Biochemist: A phenylalanine near the end of the target's chain sits at the binding site, along with a pair of helical histidines. The protein is a TIGR03085 family metal-binding protein from Nesterenkonia, possibly just one domain of it.

The target sequence: MAPAARTTTAAVERAVLARVLEEAGPEAPTLCAGWDAQDLAAHLVMRDGHLDLLARRRIPTPGAHFRGEPPAEGVLDFGDLLERFAAGAPRWSPARIGPVDEAMNTLEFFVHAEDVLRAGAEAPSPRRDLDPAVEARLWSFAAKTLFLVAARSQHLRVAWVSPGFGAVTHGRRRDPLQIVEGAPGELVLRAFGRGQVADVTVREV

The starting 82-residue minibinder: DSDDELFEIFKKYAALILSDDDDDDDQVDSILSFARENGASDEFIEKLPKLLSDPDIKFVLYFMMYMMPPEEFMDFLDKLVQ

Folding the sequences together gives this model.
Amino acid sequence: MAPAARTTTAAVERAVLARVLEEAGPEAPTLCAGWDAQDLAAHLVMRDGHLDLLARRRIPTPGAHFRGEPPAEGVLDFGDLLERFAAGAPRWSPARIGPVDEAMNTLEFFVHAEDVLRAGAEAPSPRRDLDPAVEARLWSFAAKTLFLVAARSQHLRVAWVSPGFGAVTHGRRRDPLQIVEGAPGELVLRAFGRGQVADVTVREV
Amino acid sequence: DSDDELFEIFKKYAALILSDDDDDDDQVDSILSFARENGASDEFIEKLPKLLSDPDIKFVLYFMMYMMPPEEFMDFLDKLVQ
């Protein structure tokens, strides 16, 4: 019996995002400013680097659907966009080049799935159960990179605390201290400016 | 061998999608160009090179520019320079 092929963390979150978009439909709102679900799907297919689609101008312009612009002739519809995205990036795609790209894709697909699921919410939504490897990937990447930039953008010293994963502090000693505690995905959402819908506890010291 | 050639071709197309040329200094130029194209003032642009001299901040901003709608990125960038 041959061992089963391992599914990457990016592939796990790609499948989630594809399902979430399919269930939401093309007109569904997202937390991405100026993009509905069809615009987000177009963005994702464009980012996968399908050279045939790019060369033939088959990918709609992200944002155009939200603005009510009629589709250009020959562009893929929502169902075709989702089919292409769900099938995965082309073999030669830049999205498949390295382990940093894998982590960045995991984070991007995670955030965009939540951008659809939490659209229209005025308070934190219930968390979905994340694949443990995905959750670990979100923590390890964000703790070294994203959380630094988020603290800097707010001019705060921030202690990012995730029970079971760790804690990191970023920012200047002179800046006011804020303690932000939550699951890794919720901290990522807050760091990306989705704090209104992120399930975190914030304490100022 | 022929796979190696295709791989190098894909790397060139990826660079065109994500950035202009080859290295870390091109990421700075890409962010500056993006900001200008999206309405940043000359005064705002003058603040960016010092910020972008931090390679961790540059890397994260380049990633965010890549993944989010232009107006969201510009809002985040504006907060970062204040």

How does the binder sit?

Structural biologist: Its fourth and fifth helices and the loop between them form the interface, with both M64 and M67 against that target phenylalanine, F192. Every structure and outcome here comes from prediction rather than measurement, so real binding may differ. Each step mutates the template, meaning the best binder so far.

Biochemist: What does Y13W/L80R do?

Structural biologist: It scores far below the template, and the binding pose becomes uncertain. Y13, in the first helix, has no stable contact, while L80, in the fifth, rests on the target's V149, R152 and S153. An arginine there might be repelled by R152, but the two mutations cannot be separated.

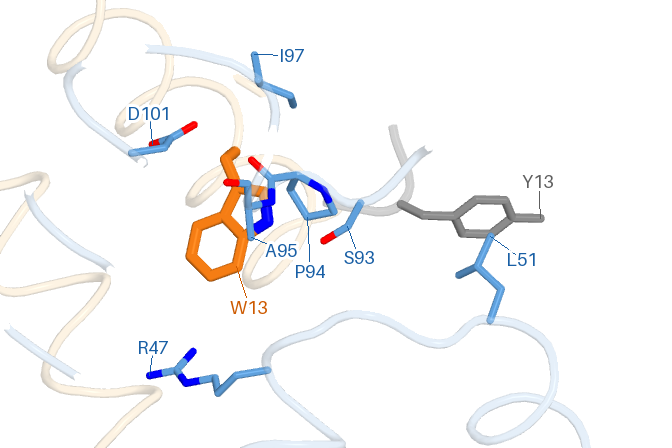
Y13W overlaid on the earlier pose near target R47, L51 and P94, with the old side chain gray, the new one orange and target residues blue. Dashes in these pictures mark polar contacts in a single prediction; only those that persist from model to model count as bonds in the text.

Biochemist: And M64P?

Structural biologist: A large predicted loss, with no reliable pose. M64 lies against the target's F192 from within the fourth helix. Proline lacks both methionine's reach and a backbone NH, so it probably distorts the helix as well as weakening that contact.

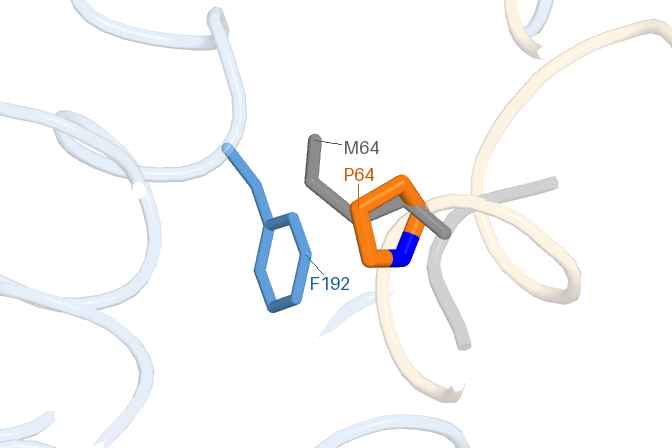
M64P beside target F192.

Biochemist: What about M67V, a turn further along?

Structural biologist: It underperforms in silico. The side chain of M67 fits against the target's E108, V111 and F192, while its backbone hydrogen-bonds to H43 and H112. With valine the placement is unresolved; a short, branched group may not span that site.

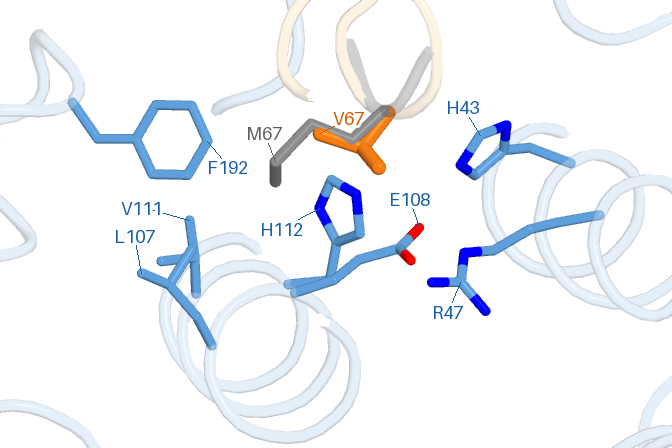
M67V among target H43, E108, V111, H112 and F192.

Biochemist: How does M67F compare?

Structural biologist: It is also a poorer predicted binder than the template, again without a dependable pose. Phenylalanine offers plenty of hydrophobic surface, so I suspect that shape matters: a rigid ring cannot bend as methionine does.

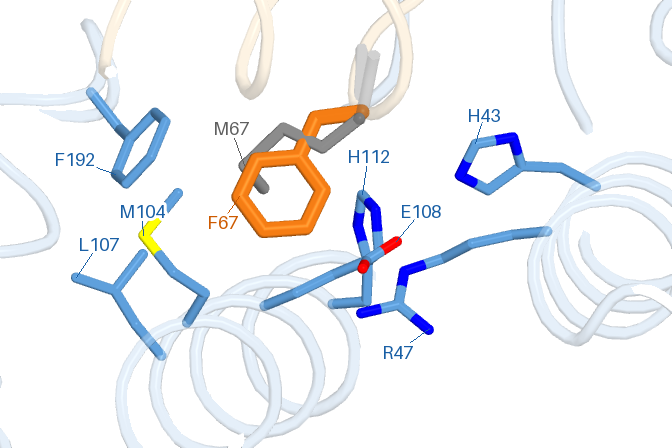
M67F among target H43, E108, H112 and F192.

Biochemist: What happens with E71Y?

Structural biologist: The design falls far below the template and has no settled position. E71, in the fifth helix, only grazes the target's A33. Tyrosine adds bulk and removes a charge, but so slight a contact does not explain the drop.

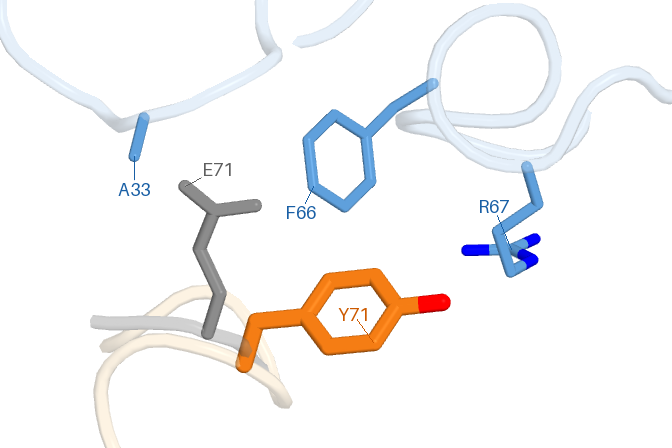
E71Y near target A33, F66 and R67.

Biochemist: And the combination M67F/L80F?

Structural biologist: A predicted loss, with the pose in doubt. Rings replace both the methionine by the target's F192 and the leucine by its R152. M67F already underperforms alone, so this says little about L80F beyond its failure to compensate.

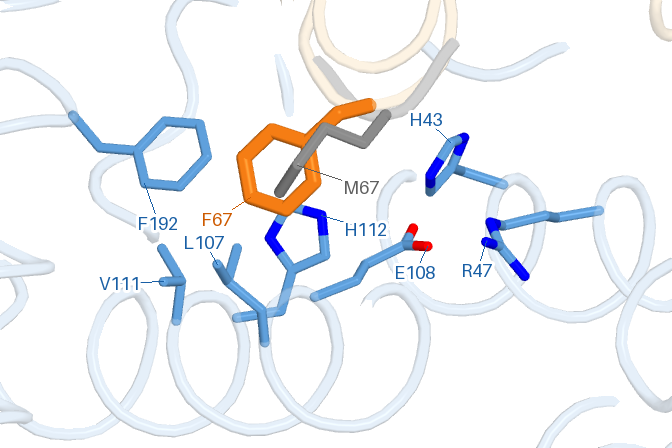
M67F, from the double mutant, near target E108, H112 and F192.

Biochemist: What does E72F give?

Structural biologist: It scores below the template and yields no trustworthy pose. From the fifth helix, E72 makes a salt bridge with the target's R194 and a hydrogen bond to the backbone of A33. A phenyl ring can make neither, which likely accounts for the loss.

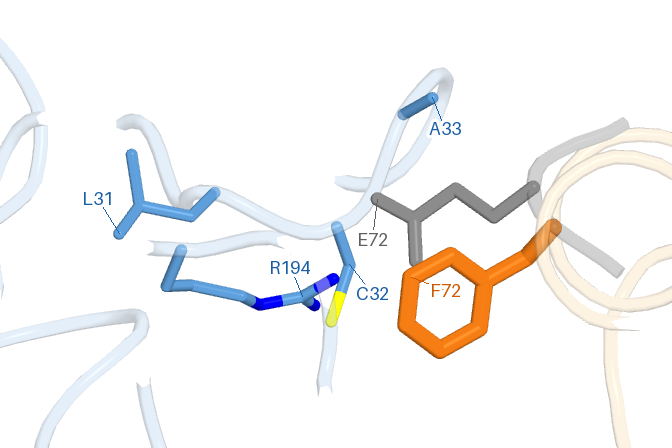
E72F overlaid on the earlier pose, near target A33 and R194.

Biochemist: How does M67I fare?

Structural biologist: It underperforms in silico, though it has a defined pose. Isoleucine keeps the contacts with the target's E108 and F192 and the backbone bond to H112, but loses V111 and the bond to H43. Taken with valine and phenylalanine, this suggests that the site prefers a long, flexible, unbranched chain.

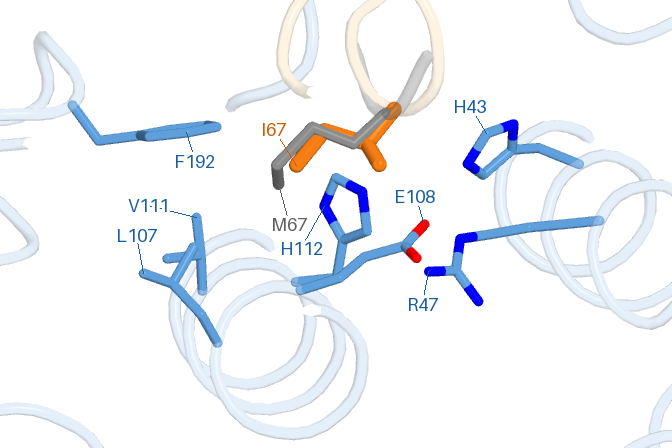
M67I among target H43, E108, V111, H112 and F192.

Biochemist: What about F10Y/D54N?

Structural biologist: It scores about level with the template, which stays as it is. In the first helix, Y10 reaches the target's L51, where F10 has no lasting partner. Binder loop residue 54 trades a glancing contact with the target's R152 for one with L148. An added contact need not bring a predicted gain.

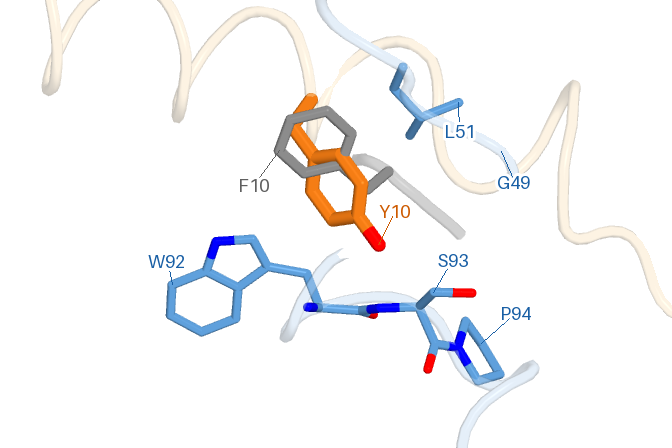
F10Y near target L51, W92 and P94, with the old binder overlaid on the new pose.

Biochemist: And L61Q?

Structural biologist: That is a much poorer predicted binder, with no convincing placement. L61, in the fourth helix, only brushes the target's V149. The leucine may instead support the binder's own hydrophobic packing, which polar glutamine would disturb.

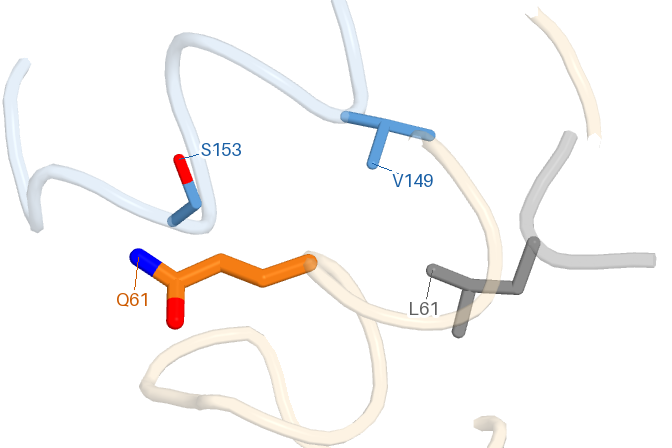
L61Q overlaid on the earlier pose, near target V149 and S153.

Biochemist: What comes of F10I/F63Y?

Structural biologist: A large predicted loss, and the pose is unclear. F10 has no regular partner, but F63, in the fourth helix, lies on the target's M104 and L107. A hydroxyl could be costly on that nonpolar patch, although F10I might equally upset the binder's fold.

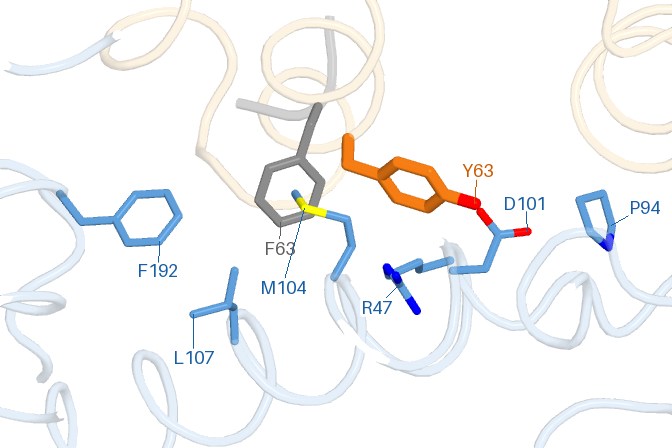
F63Y near target R47, M104 and L107.

Biochemist: How about A14H/L18E?

Structural biologist: It outperforms the template by a wide margin in silico and replaces it. Neither position, both in the first helix, touches the target consistently before or after, so contacts offer no explanation. More polar side chains may favor this helix's arrangement, but I cannot credit either mutation alone.

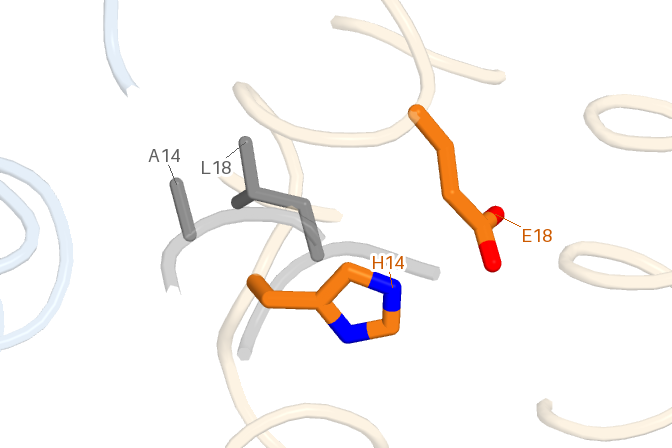
A14H/L18E, with the old binder overlaid on the new pose and no target residue close enough to draw.

Biochemist: On that template, what does V60T do?

Structural biologist: It brings a predicted gain and is carried forward. V60, in the fourth helix, touches the target's T145, L146 and V149. Threonine keeps T145 and V149, while the binder's M64 picks up L146 and its F63 gains the target's F141. A similarly shaped but more polar residue seems to let its neighbors settle differently; no new hydrogen bond appears.

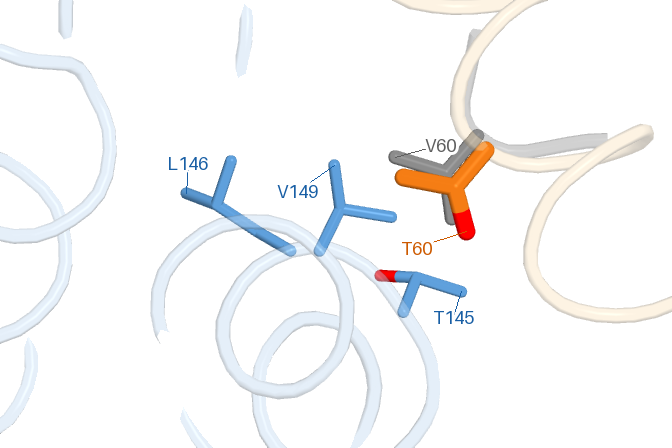
V60T against target T145, L146 and V149.

Biochemist: And D54H?

Structural biologist: It scores far below the template, with an indeterminate pose. D54 now has no persistent target contact, so the interface gives no clear reason. Aspartate may shape the loop before the fourth helix in a way that asparagine, tolerated earlier alongside F10Y, can mimic and histidine cannot.

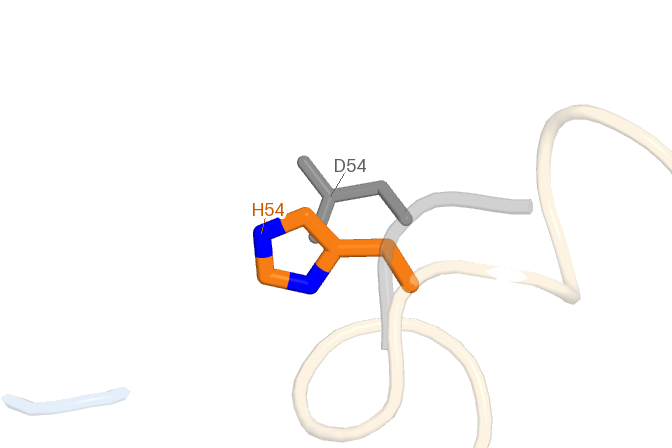
D54H, with no target residue close enough to draw.

Biochemist: What about F76V?

Structural biologist: A much poorer predicted binder. F76, in the fifth helix, covers the target's V149 and S153, whereas valine hardly reaches V149. Elsewhere, the binder's M64 leaves F192 for V149, its F59 loses V100 and M104, and its Y66 meets R47. Valine is probably too short, leaving a gap that rearranges the interface.

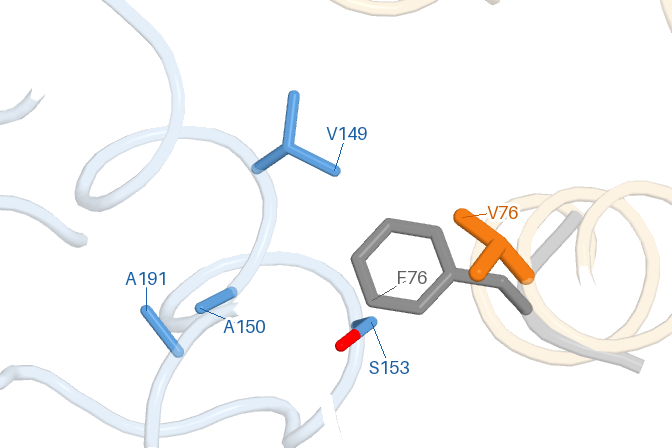
F76V near target V149, A150 and S153.

Biochemist: What does D56Y change?

Structural biologist: The predicted outcome is essentially unchanged, so the template stands. In the fourth helix, D56 skims the target's L148, while tyrosine leans on K144. This looks like an edge position where extra packing adds little.

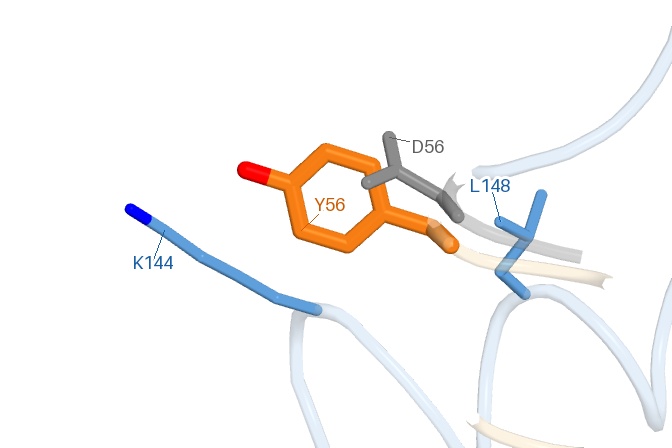
D56Y near target K144 and L148.

Biochemist: And F76L?

Structural biologist: It scores above the template and is kept. Leucine gives up the target's S153 but, unlike valine, stays packed against V149. The binder's I57 gains V149 and its M67 gains M104, while F59 loses M104, F63 loses L107, and M67 loses its backbone bond to H43. Leucine plausibly fills the space with less bulk than a ring, though these mixed changes leave the cause uncertain.

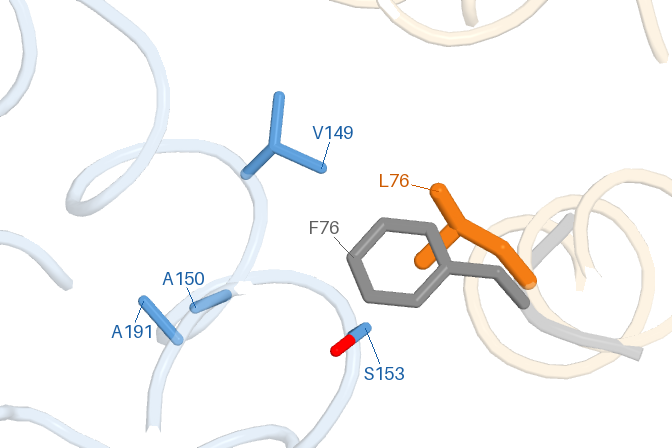
F76L near target V149, A150 and S153.

Biochemist: Which design is best overall?

Structural biologist: The one carrying A14H/L18E/V60T/F76L, a far better predicted binder than the start, with a confidently modelled interface.

Its sequence: DSDDELFEIFKKYHALIESDDDDDDDQVDSILSFARENGASDEFIEKLPKLLSDPDIKFTLYFMMYMMPPEEFMDLLDKLVQ

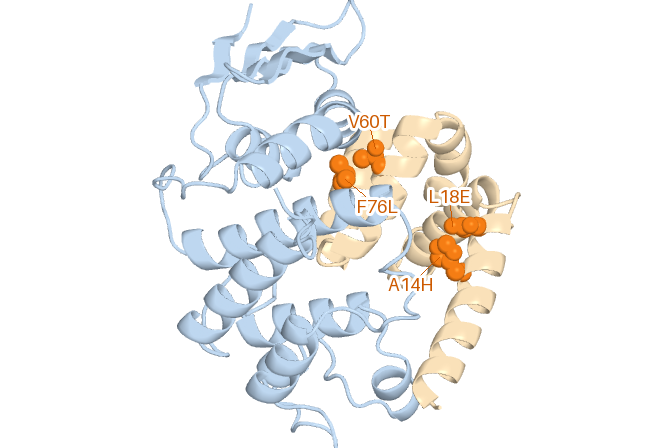
The final complex, with the target pale blue, the binder pale orange and the mutated side chains as orange spheres.

Biochemist: So what does this target want from a binder?

Structural biologist: The predictions favor a largely hydrophobic face held by a few polar anchors. On the binder, M64 and a flexible M67 lie against the target's F192, and the backbones of Y66 and M67 bond to the target's H43 and H112. Aromatic F59 and F63 cover the patch around the target's V100 and M104, and P69 rests on its C32, A33 and W35. An acidic E72 pairs with the target's R194.

Along the target helix bearing V149 and R152, they favor the binder's I57 and L80, a small threonine at 60 and a medium-sized leucine at 76. Away from the interface, they prefer H14 and E18 as a pair.

The binder mutations to avoid are proline at 64, branched or aromatic replacements at 67, rings at 71 or 72, and a side chain as short as valine at 76. Glutamine at 61 and histidine at 54 are also disfavored, even though those positions make little or no contact with the target.